# Nanobody substitutions against a Comamonas DUF1488 family protein

Target, a DUF1488 family protein from Comamonas (possibly a single domain): MDQMDAGATYAMSPRRVVFEYQANNEARSAAISGDALERLTGAKDLAGAQQSLEAYRAHWQEIHGLAATKHDQGQEPVVIRVGDIPAS

Starting binder, a 117-residue nanobody: EVQLVESGGGLVQPGGSLRLSCVGSGRTFGDRIVGWYRQAPGQEPEFLARIHVFEVAEYADSVKGRFTISRDLAKSTVYLQMDYLKPEDTAVYYCNAYSSLRKDEAWGQGTQVTVSS

Predicted starting complex, target first:
């Protein structure tokens, strides 16, 4: 069973949130870029760690779903970029 | 299941350097947060450094500028480069692999580092 990663971390250079998700009953690691996170959530400017982590936590299920899909396509490690976010 | 083996410990003179290795096994080692800790006799265990999958590293203040953690995913290995070693660095050094999602840990058996003239 997957769950929100309360231990997710923010990193600079590039801006991203690093998190763990479940794929095939194993915990795997992924990142979502700041730009992808902004597009996913509709936020215009996620300035810094607190806002980015809050955005991740609010949308973790969709983010983990995207990560699992990329994992199933053979990507290791998974990085979710803006191009991975469906157009609205 | 992740299993860890430390190596690279030994005797070194003050001011010297050592590089410790933590070799991990298991399918998900490359997905774990890996840290280094040490414990000297009669002391509490001390966190030194940790590294995430995407090479995001964190250090204890006591070792910043002297110790560097790095990761080679292809070799399933995490390194601790220790420079400017002092007698106070004498301890058994352990690596640890942690899953923030599952909140479980695996530990190595430790490698002795002795800094003595």
């Amino acid at each position: 069973m997957d769950q929100m990663d309360a231990g997710a971390t923010y990193a600079m250079s590039p801006r991203r949130v690093v998190f763990e998700y479940q794929a095939n009953n194993e915990a795997r690691s992924a990142a979502i870029s700041g730009d992808a996170l902004e597009r996913l959530t509709g936020a215009k400017d996620l300035a810094g760690a607190q806002q980015s982590l809050e955005a991740y936590r609010a949308h973790w299920q969709e983010i983990h779903g995207l990560a699992a899909t990329k994992h199933d396509q053979g990507q290791e490690p998974v990085v979710i970029r803006v191009g991975d976010i469906p157009a609205s | 299941e992740v299993q860890l083996v430390e190596s690279g410990g030994g005797l070194v003179q003050p001011g010297g350097s050592l590089r410790l290795s933590c070799v991990g096994s298991g399918r998900t080692f490359g997905d774990r947060i890996v840290g280094w800790y040490r414990q000297a006799p009669g002391q509490e265990p001390e966190f030194l450094a940790r590294i995430h999958v995407f090479e995001v590293a964190e250090y204890a203040d006591s070792v910043k500028g002297r110790f560097t953690i790095s990761r080679d995913l292809a070799k399933s290995t995490v390194y601790l480069q220790m420079d400017y070693l002092k007698p106070e660095d004498t301890a058994v050094y352990y690596c640890n692999a942690y899953s923030s999602l599952r909140k479980d840990e695996a530990w190595g058996q430790g490698t002795q580092v002795t800094v003595s003239s």

The site spanned the target's strands around Val18, Glu20 and Glu26 to Ala31, flanked by loops near Asp5 and Pro77. Numbering is sequential along each chain and follows no antibody scheme. Every structure and binding outcome here was computed, and none was measured. Each round modified the best design so far, called the reference, and was compared with it.

## Round 1: H52N and F54L

Our model estimated that H52N with F54L, both in CDR2, greatly diminished binding. His52 had rested on the target's Thr9, and Phe54 on its Val18, Ala30, Ala31, Pro77 and Val79. The variant had no reliable pose. Leucine may have covered that nonpolar patch poorly, but this round could not separate the substitutions.

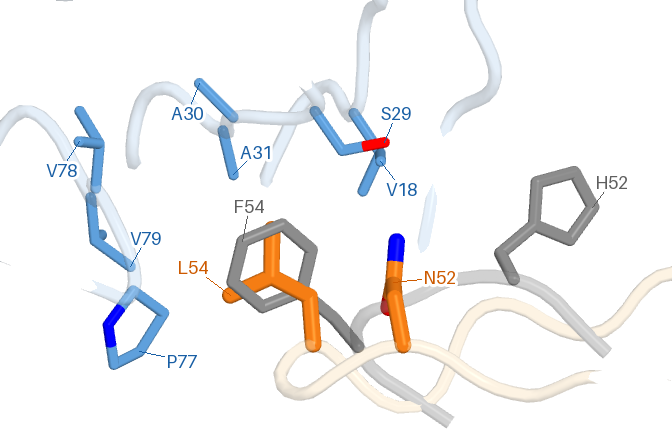
F54L and H52N, with old side chains gray, new ones orange and target residues, including Val18, Ala30 and Pro77, blue. Each close-up shows one of several predicted models, with close polar atoms joined by dashes; a bond that most other predictions lack is treated as absent in the text.

## Round 2: S99G and R102S

S99G and R102S in CDR3 were predicted to strongly disfavor binding. Ser99 had hydrogen-bonded to the target's Glu20, while Arg102 bonded to the Asn25 backbone and lay against Ala27. No dependable complex emerged, and either shortened side chain could have been responsible.

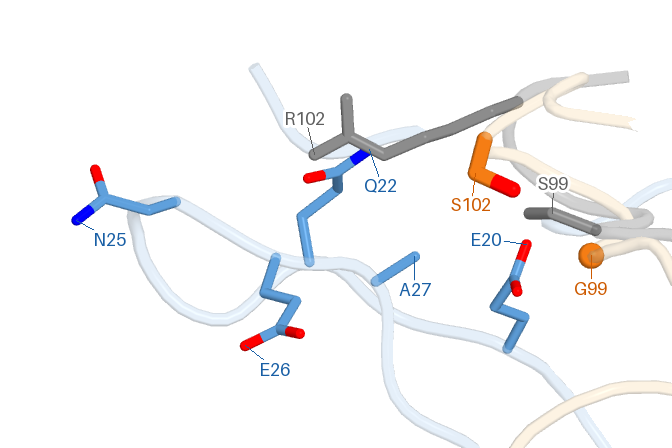
R102S and S99G with the target's Glu20, Asn25 and Ala27.

## Round 3: S100A

There was reason to expect that S100A made binding much weaker. Ser100 in CDR3 had hydrogen-bonded to the target's Asp5, touched Gly7 and bonded through its backbone to Glu20. Removing just the hydroxyl left the placement uncertain, suggesting that the Asp5 bond helped anchor the loop.

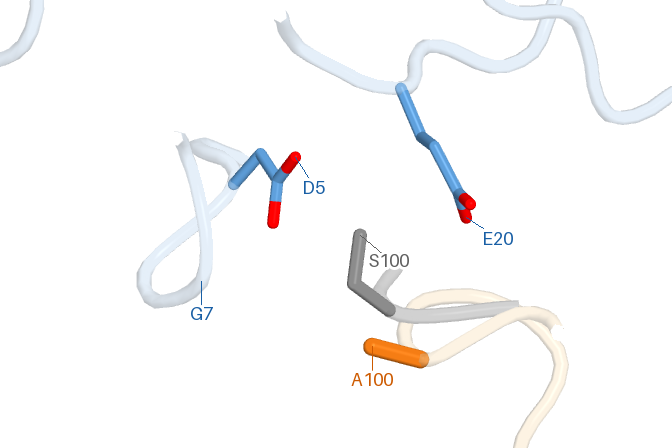
S100A with the target's Asp5, Gly7 and Glu20.

## Round 4: L101I

Our model estimated that L101I sharply diminished binding. Leu101 in CDR3 had nestled among the target's Gln3, Asp5, Glu20, Tyr21, Gln22 and Ala27, making backbone hydrogen bonds to Gln3 and Glu20. Isoleucine, equally large but branched nearer the backbone, gave no trustworthy pose, so shape probably mattered.

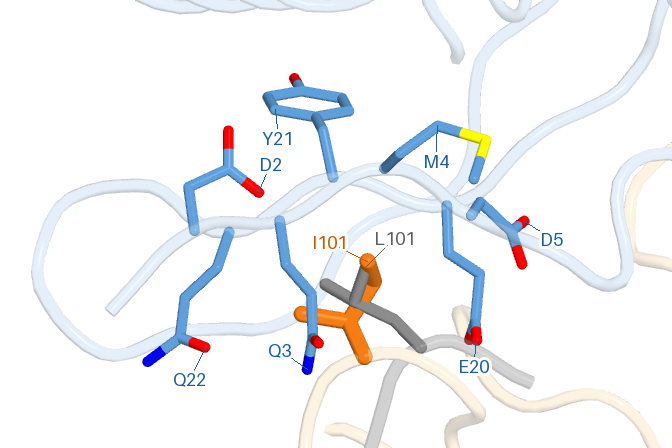
L101I with the target's Gln3, Glu20, Tyr21 and Gln22.

## Round 5: Y98L and S100F

Y98L and S100F in CDR3 heavily disfavored predicted binding. Tyr98 had only grazed the target's Glu20, whereas Ser100 bonded to Asp5. The variant could not be placed reliably. Phenylalanine's bulk and lack of a hydroxyl offered a plausible cause, although Y98L may have contributed.

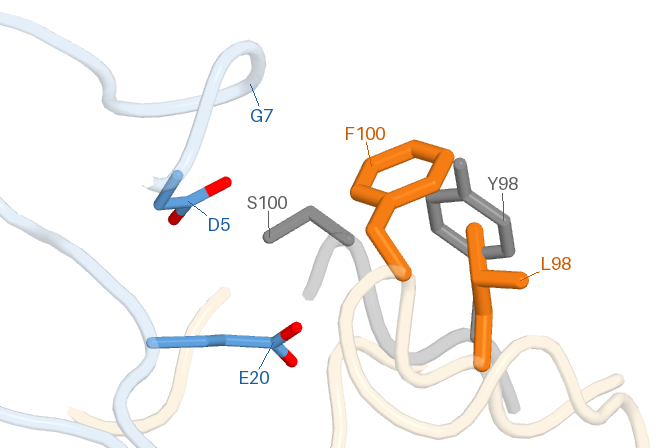
S100F and Y98L with the target's Asp5, Gly7 and Glu20.

## Round 6: L101N

L101N was expected to make binding far weaker. Asparagine branches like leucine but is polar, and it yielded no credible pose. Leucine's nonpolar contact with the target's Tyr21 and its neighbors therefore seemed to matter alongside shape.

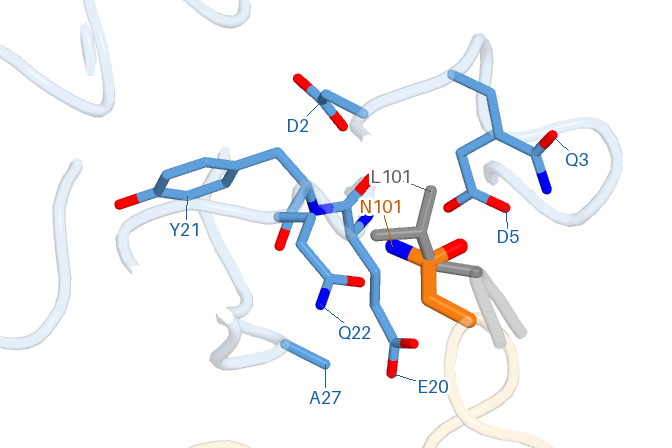
L101N with the target's Gln3, Glu20, Tyr21 and Ala27.

## Round 7: D31F and L101I

Our model estimated that D31F in CDR1, combined with L101I, greatly diminished binding. Phe31 reached the target's Glu76 but gave up aspartate's salt bridge to Arg28. Ile101 kept its backbone bonds yet lost contact with Asp5, Gln22 and Ala27. The binder's Arg32 also let go of Glu20 and Ala27, so losses extended beyond the substituted positions.

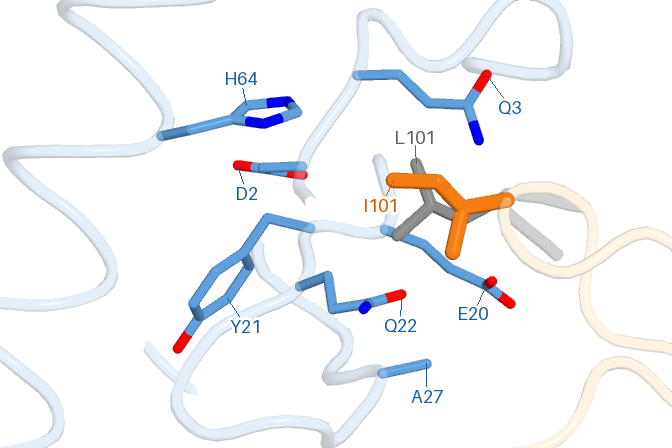
L101I with the target's Gln3, Glu20, Tyr21 and Gln22.

## Round 8: S100N and L101Q

S100N and L101Q were computed to strongly disfavor binding. Asn100 still bonded to the target's Asp5 but left Gly7. Gln101 hydrogen-bonded to the Gln3 and Glu20 backbones but no longer touched Asp5 or Ala27. The binder's Asp31 and Arg32 lost their salt bridges too. Hydrogen bonding apparently could not replace a close fit.

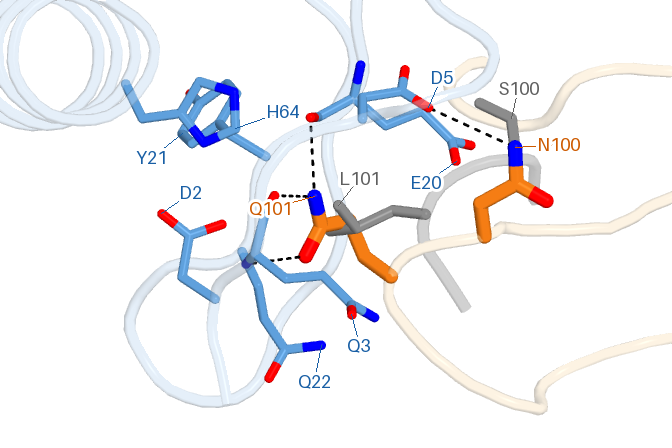
L101Q and S100N with the target's Gln3, Asp5 and Glu20.

## Round 9: H52N

There was reason to expect that H52N alone made binding stronger. Histidine had leaned on the target's Thr9, whereas asparagine merely brushed Thr9 and Val18, so the contacts did not explain the gain. The result pointed to F54L as the liability in round 1. This variant became the reference.

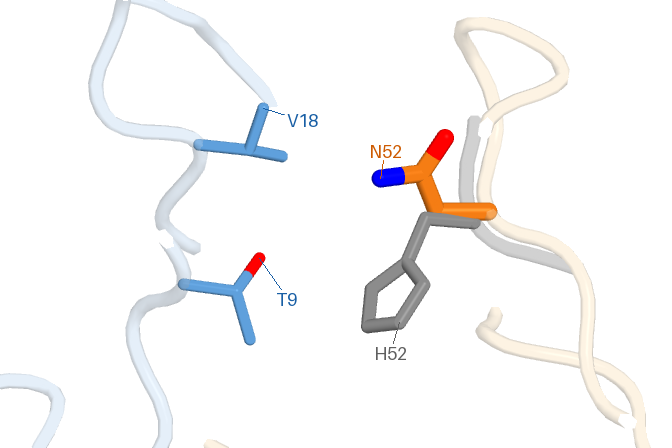
H52N with the target's Thr9 and Val18.

## Round 10: N52S

Our model estimated that N52S severely diminished binding. Serine lost asparagine's light touch on the target's Thr9 and Val18. The binder's Phe54 gained contact with Ser29, but its Arg27 stopped packing against Glu26 and its Arg32 lost the Glu20 salt bridge. Position 52 may thus have influenced how neighboring loops sat.

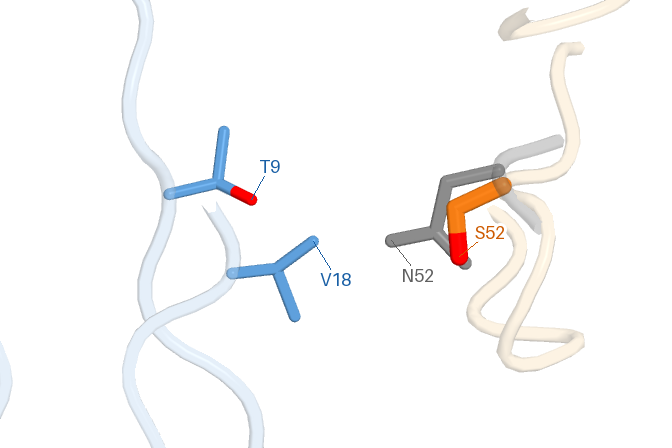
N52S with the target's Thr9 and Val18.

## Round 11: R27H, D31L, S99N and L101V

R27H, D31L, S99N and L101V together were predicted to strongly disfavor binding. They replaced the partners of the target's Glu26 and Arg28 in two salt bridges, a hydrogen-bond donor to Glu20, and the leucine beside Tyr21. No convincing pose remained, and no single substitution could be blamed.

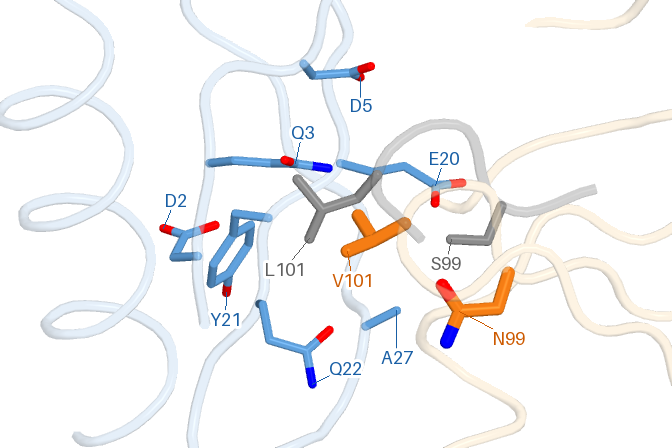
L101V and S99N with the target's Gln3, Glu20 and Tyr21.

## Round 12: Y98E and L101R

Y98E with L101R was expected to make binding much weaker, and its placement was unresolved. Glu98 may have been repelled by the target's Glu20, which tyrosine had skimmed. Arginine may have been too long and polar for leucine's niche.

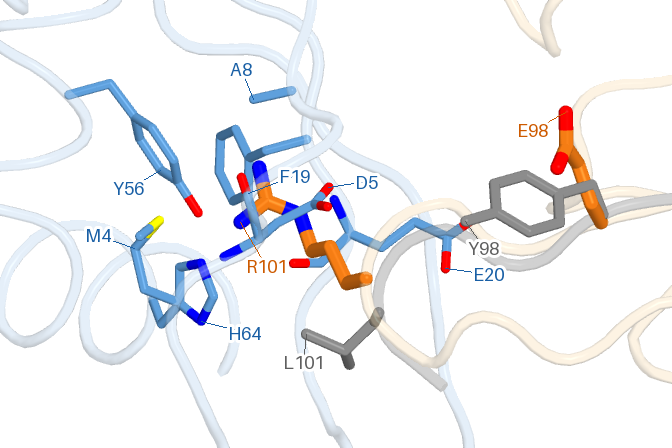
L101R and Y98E, overlaid on the earlier design's pose, with the target's Asp5, Phe19 and Glu20.

## Round 13: R102D

Our model estimated that R102D diminished binding, though less drastically than the preceding substitutions. Aspartate hydrogen-bonded to the target's Gln22 but lost arginine's bond to the Asn25 backbone and its contact with Ala27. The lost packing, or negative charge near the target's Glu26, could have explained the decline.

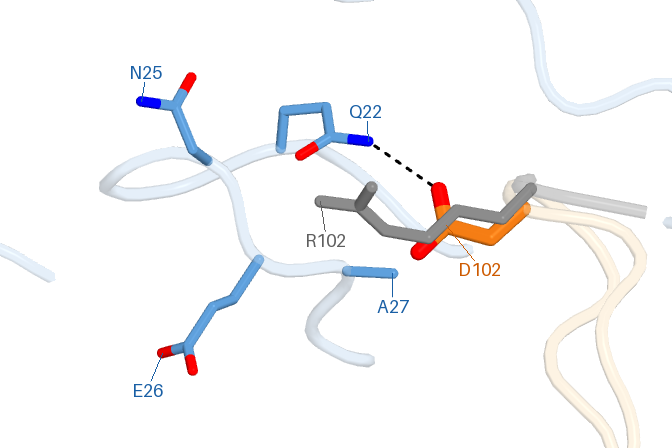
R102D with the target's Gln22, Asn25, Glu26 and Ala27.

## Round 14: T28W, R32Y, S100R and K103E

T28W, R32Y, S100R and K103E heavily disfavored modelled binding. Thr28 had touched the target's Glu26, Arg32 had paired with Glu20, and Ser100 had bonded to Asp5, while Lys103 had no consistent partner. With no reliable pose, added bulk and the removed salt bridge were only candidate explanations.

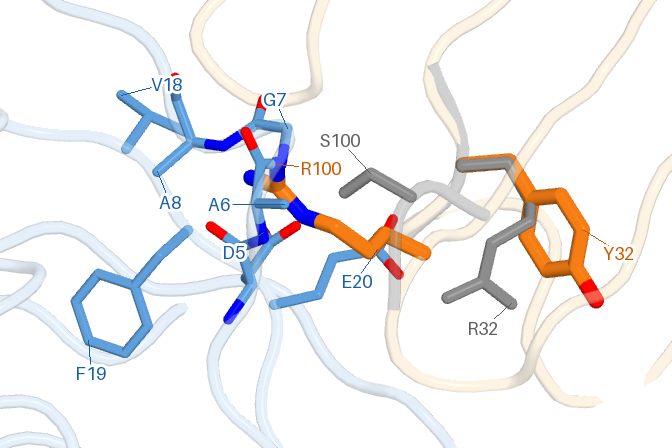
S100R and R32Y, overlaid on the earlier design's pose, with the target's Asp5, Gly7 and Glu20.

## Round 15: S100T and R102L

There was reason to expect that S100T with R102L made binding stronger. Threonine retained a hydroxyl and serine's contacts with the target's Asp5, Gly7 and Glu20. Leucine still lay against Ala27 without the Asn25 bond, suggesting that this bond was dispensable. Neither substitution could be credited alone, and both entered the reference.

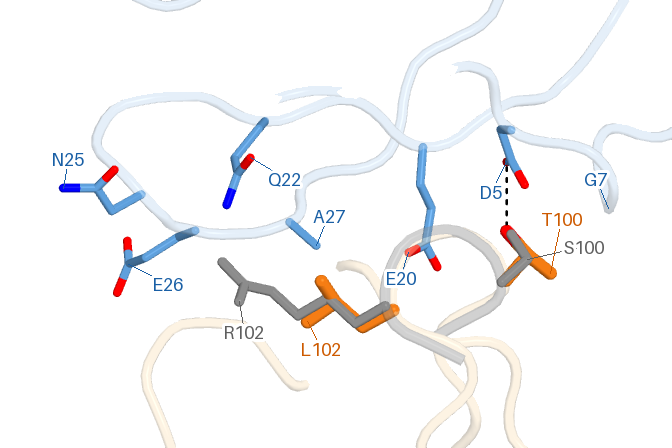
S100T and R102L with the target's Asp5, Gly7, Glu20 and Ala27.

## Round 16: F54L

Our model estimated that F54L alone greatly diminished binding. As in round 1, no dependable pose emerged. The target's patch of Val18, Ala30, Ala31, Pro77 and Val79 probably needed phenylalanine's broad ring, which the smaller leucine could not match.

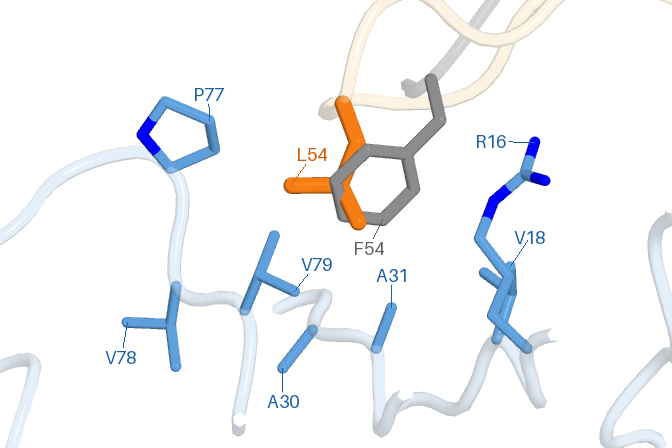
F54L with the target's Val18, Ala30, Ala31, Pro77 and Val79.

## Round 17: D31F

D31F alone was predicted to strongly disfavor binding. Phenylalanine touched the target's Ala27, Arg28 and Glu76 and kept the main-chain bond to Ser29. It lost aspartate's Arg28 salt bridge and side-chain bond to the Ser29 backbone, and the binder's Arg32 lost its Glu20 salt bridge. Extra packing seemingly could not replace this charged network.

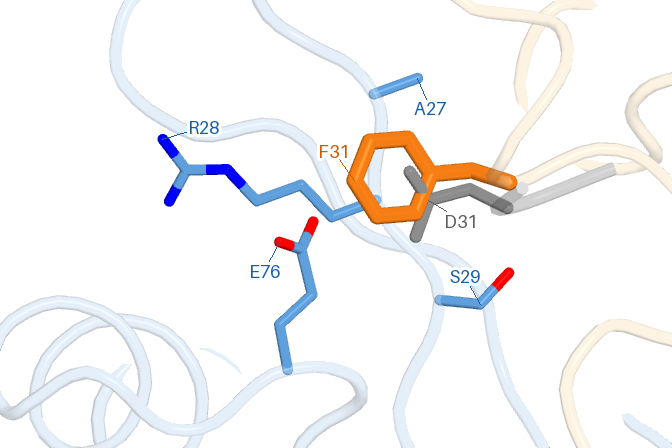
D31F with the target's Ala27, Arg28, Ser29 and Glu76.

## Round 18: V53A, V56I, A57T and D104E

V53A, V56I and A57T in CDR2, with D104E in CDR3, were expected to make binding stronger. Ala53 touched the target's Ser29 more lightly than valine had. Ile56 grazed Val18 in addition to Ala11 and Arg16, while positions 57 and 104 still had no steady partners. The binder's Thr28 gained contact with Arg28 and its Phe54 with Ser29, although Asp31 lost its main-chain bond to Ser29. These shifts did not clearly explain the gain, and all four substitutions were kept.

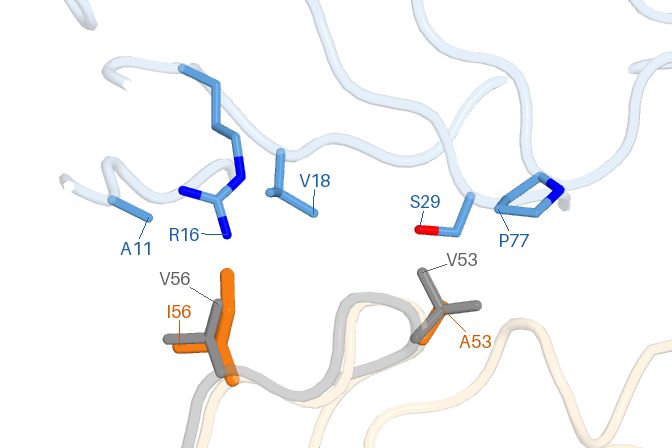
V56I and V53A with the target's Ala11, Arg16, Val18 and Ser29.

## The resulting design

The round 18 variant was the best overall, carrying H52N, V53A, V56I, A57T, S100T, R102L and D104E. It was predicted to bind far better than the start, with a confidently modelled interface.

Final sequence: EVQLVESGGGLVQPGGSLRLSCVGSGRTFGDRIVGWYRQAPGQEPEFLARINAFEITEYADSVKGRFTISRDLAKSTVYLQMDYLKPEDTAVYYCNAYSTLLKEEAWGQGTQVTVSS

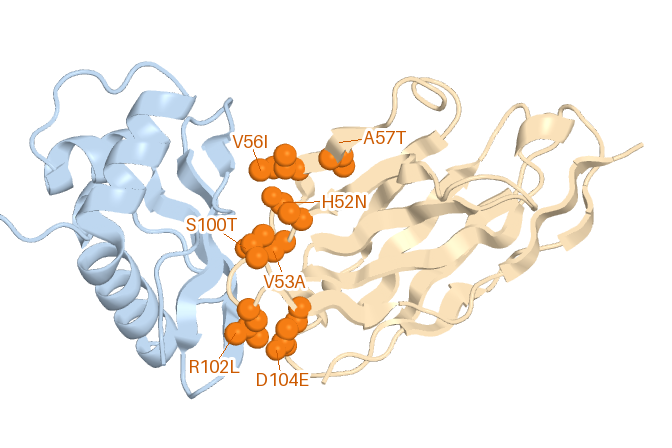
The final complex, with the target pale blue, the binder pale orange and side chains differing from the start as orange spheres.

## What the target wants

The predictions favored three anchoring regions. In CDR2, the binder's Phe54 covered the target's nonpolar patch around Val18 and Pro77, best supported by asparagine at 52. In CDR1, Asp31 paired with the target's Arg28, while Arg27 and Arg32 paired with Glu26 and Glu20, though neither arginine was tested alone. In CDR3, the models favored a small hydroxyl-bearing residue at 100 facing the target's Asp5, leucine at 101 beside Tyr21, and a residue at 102, such as leucine, that could reach Ala27. Ser99 bonded to Glu20 but was never varied by itself.

The predictions argued against leucine at 54, serine at 52, phenylalanine at 31, aspartate at 102, removal of the hydroxyl at 100, and every replacement tried for Leu101. The modelled gains came from changes around these anchors that preserved their chemistry.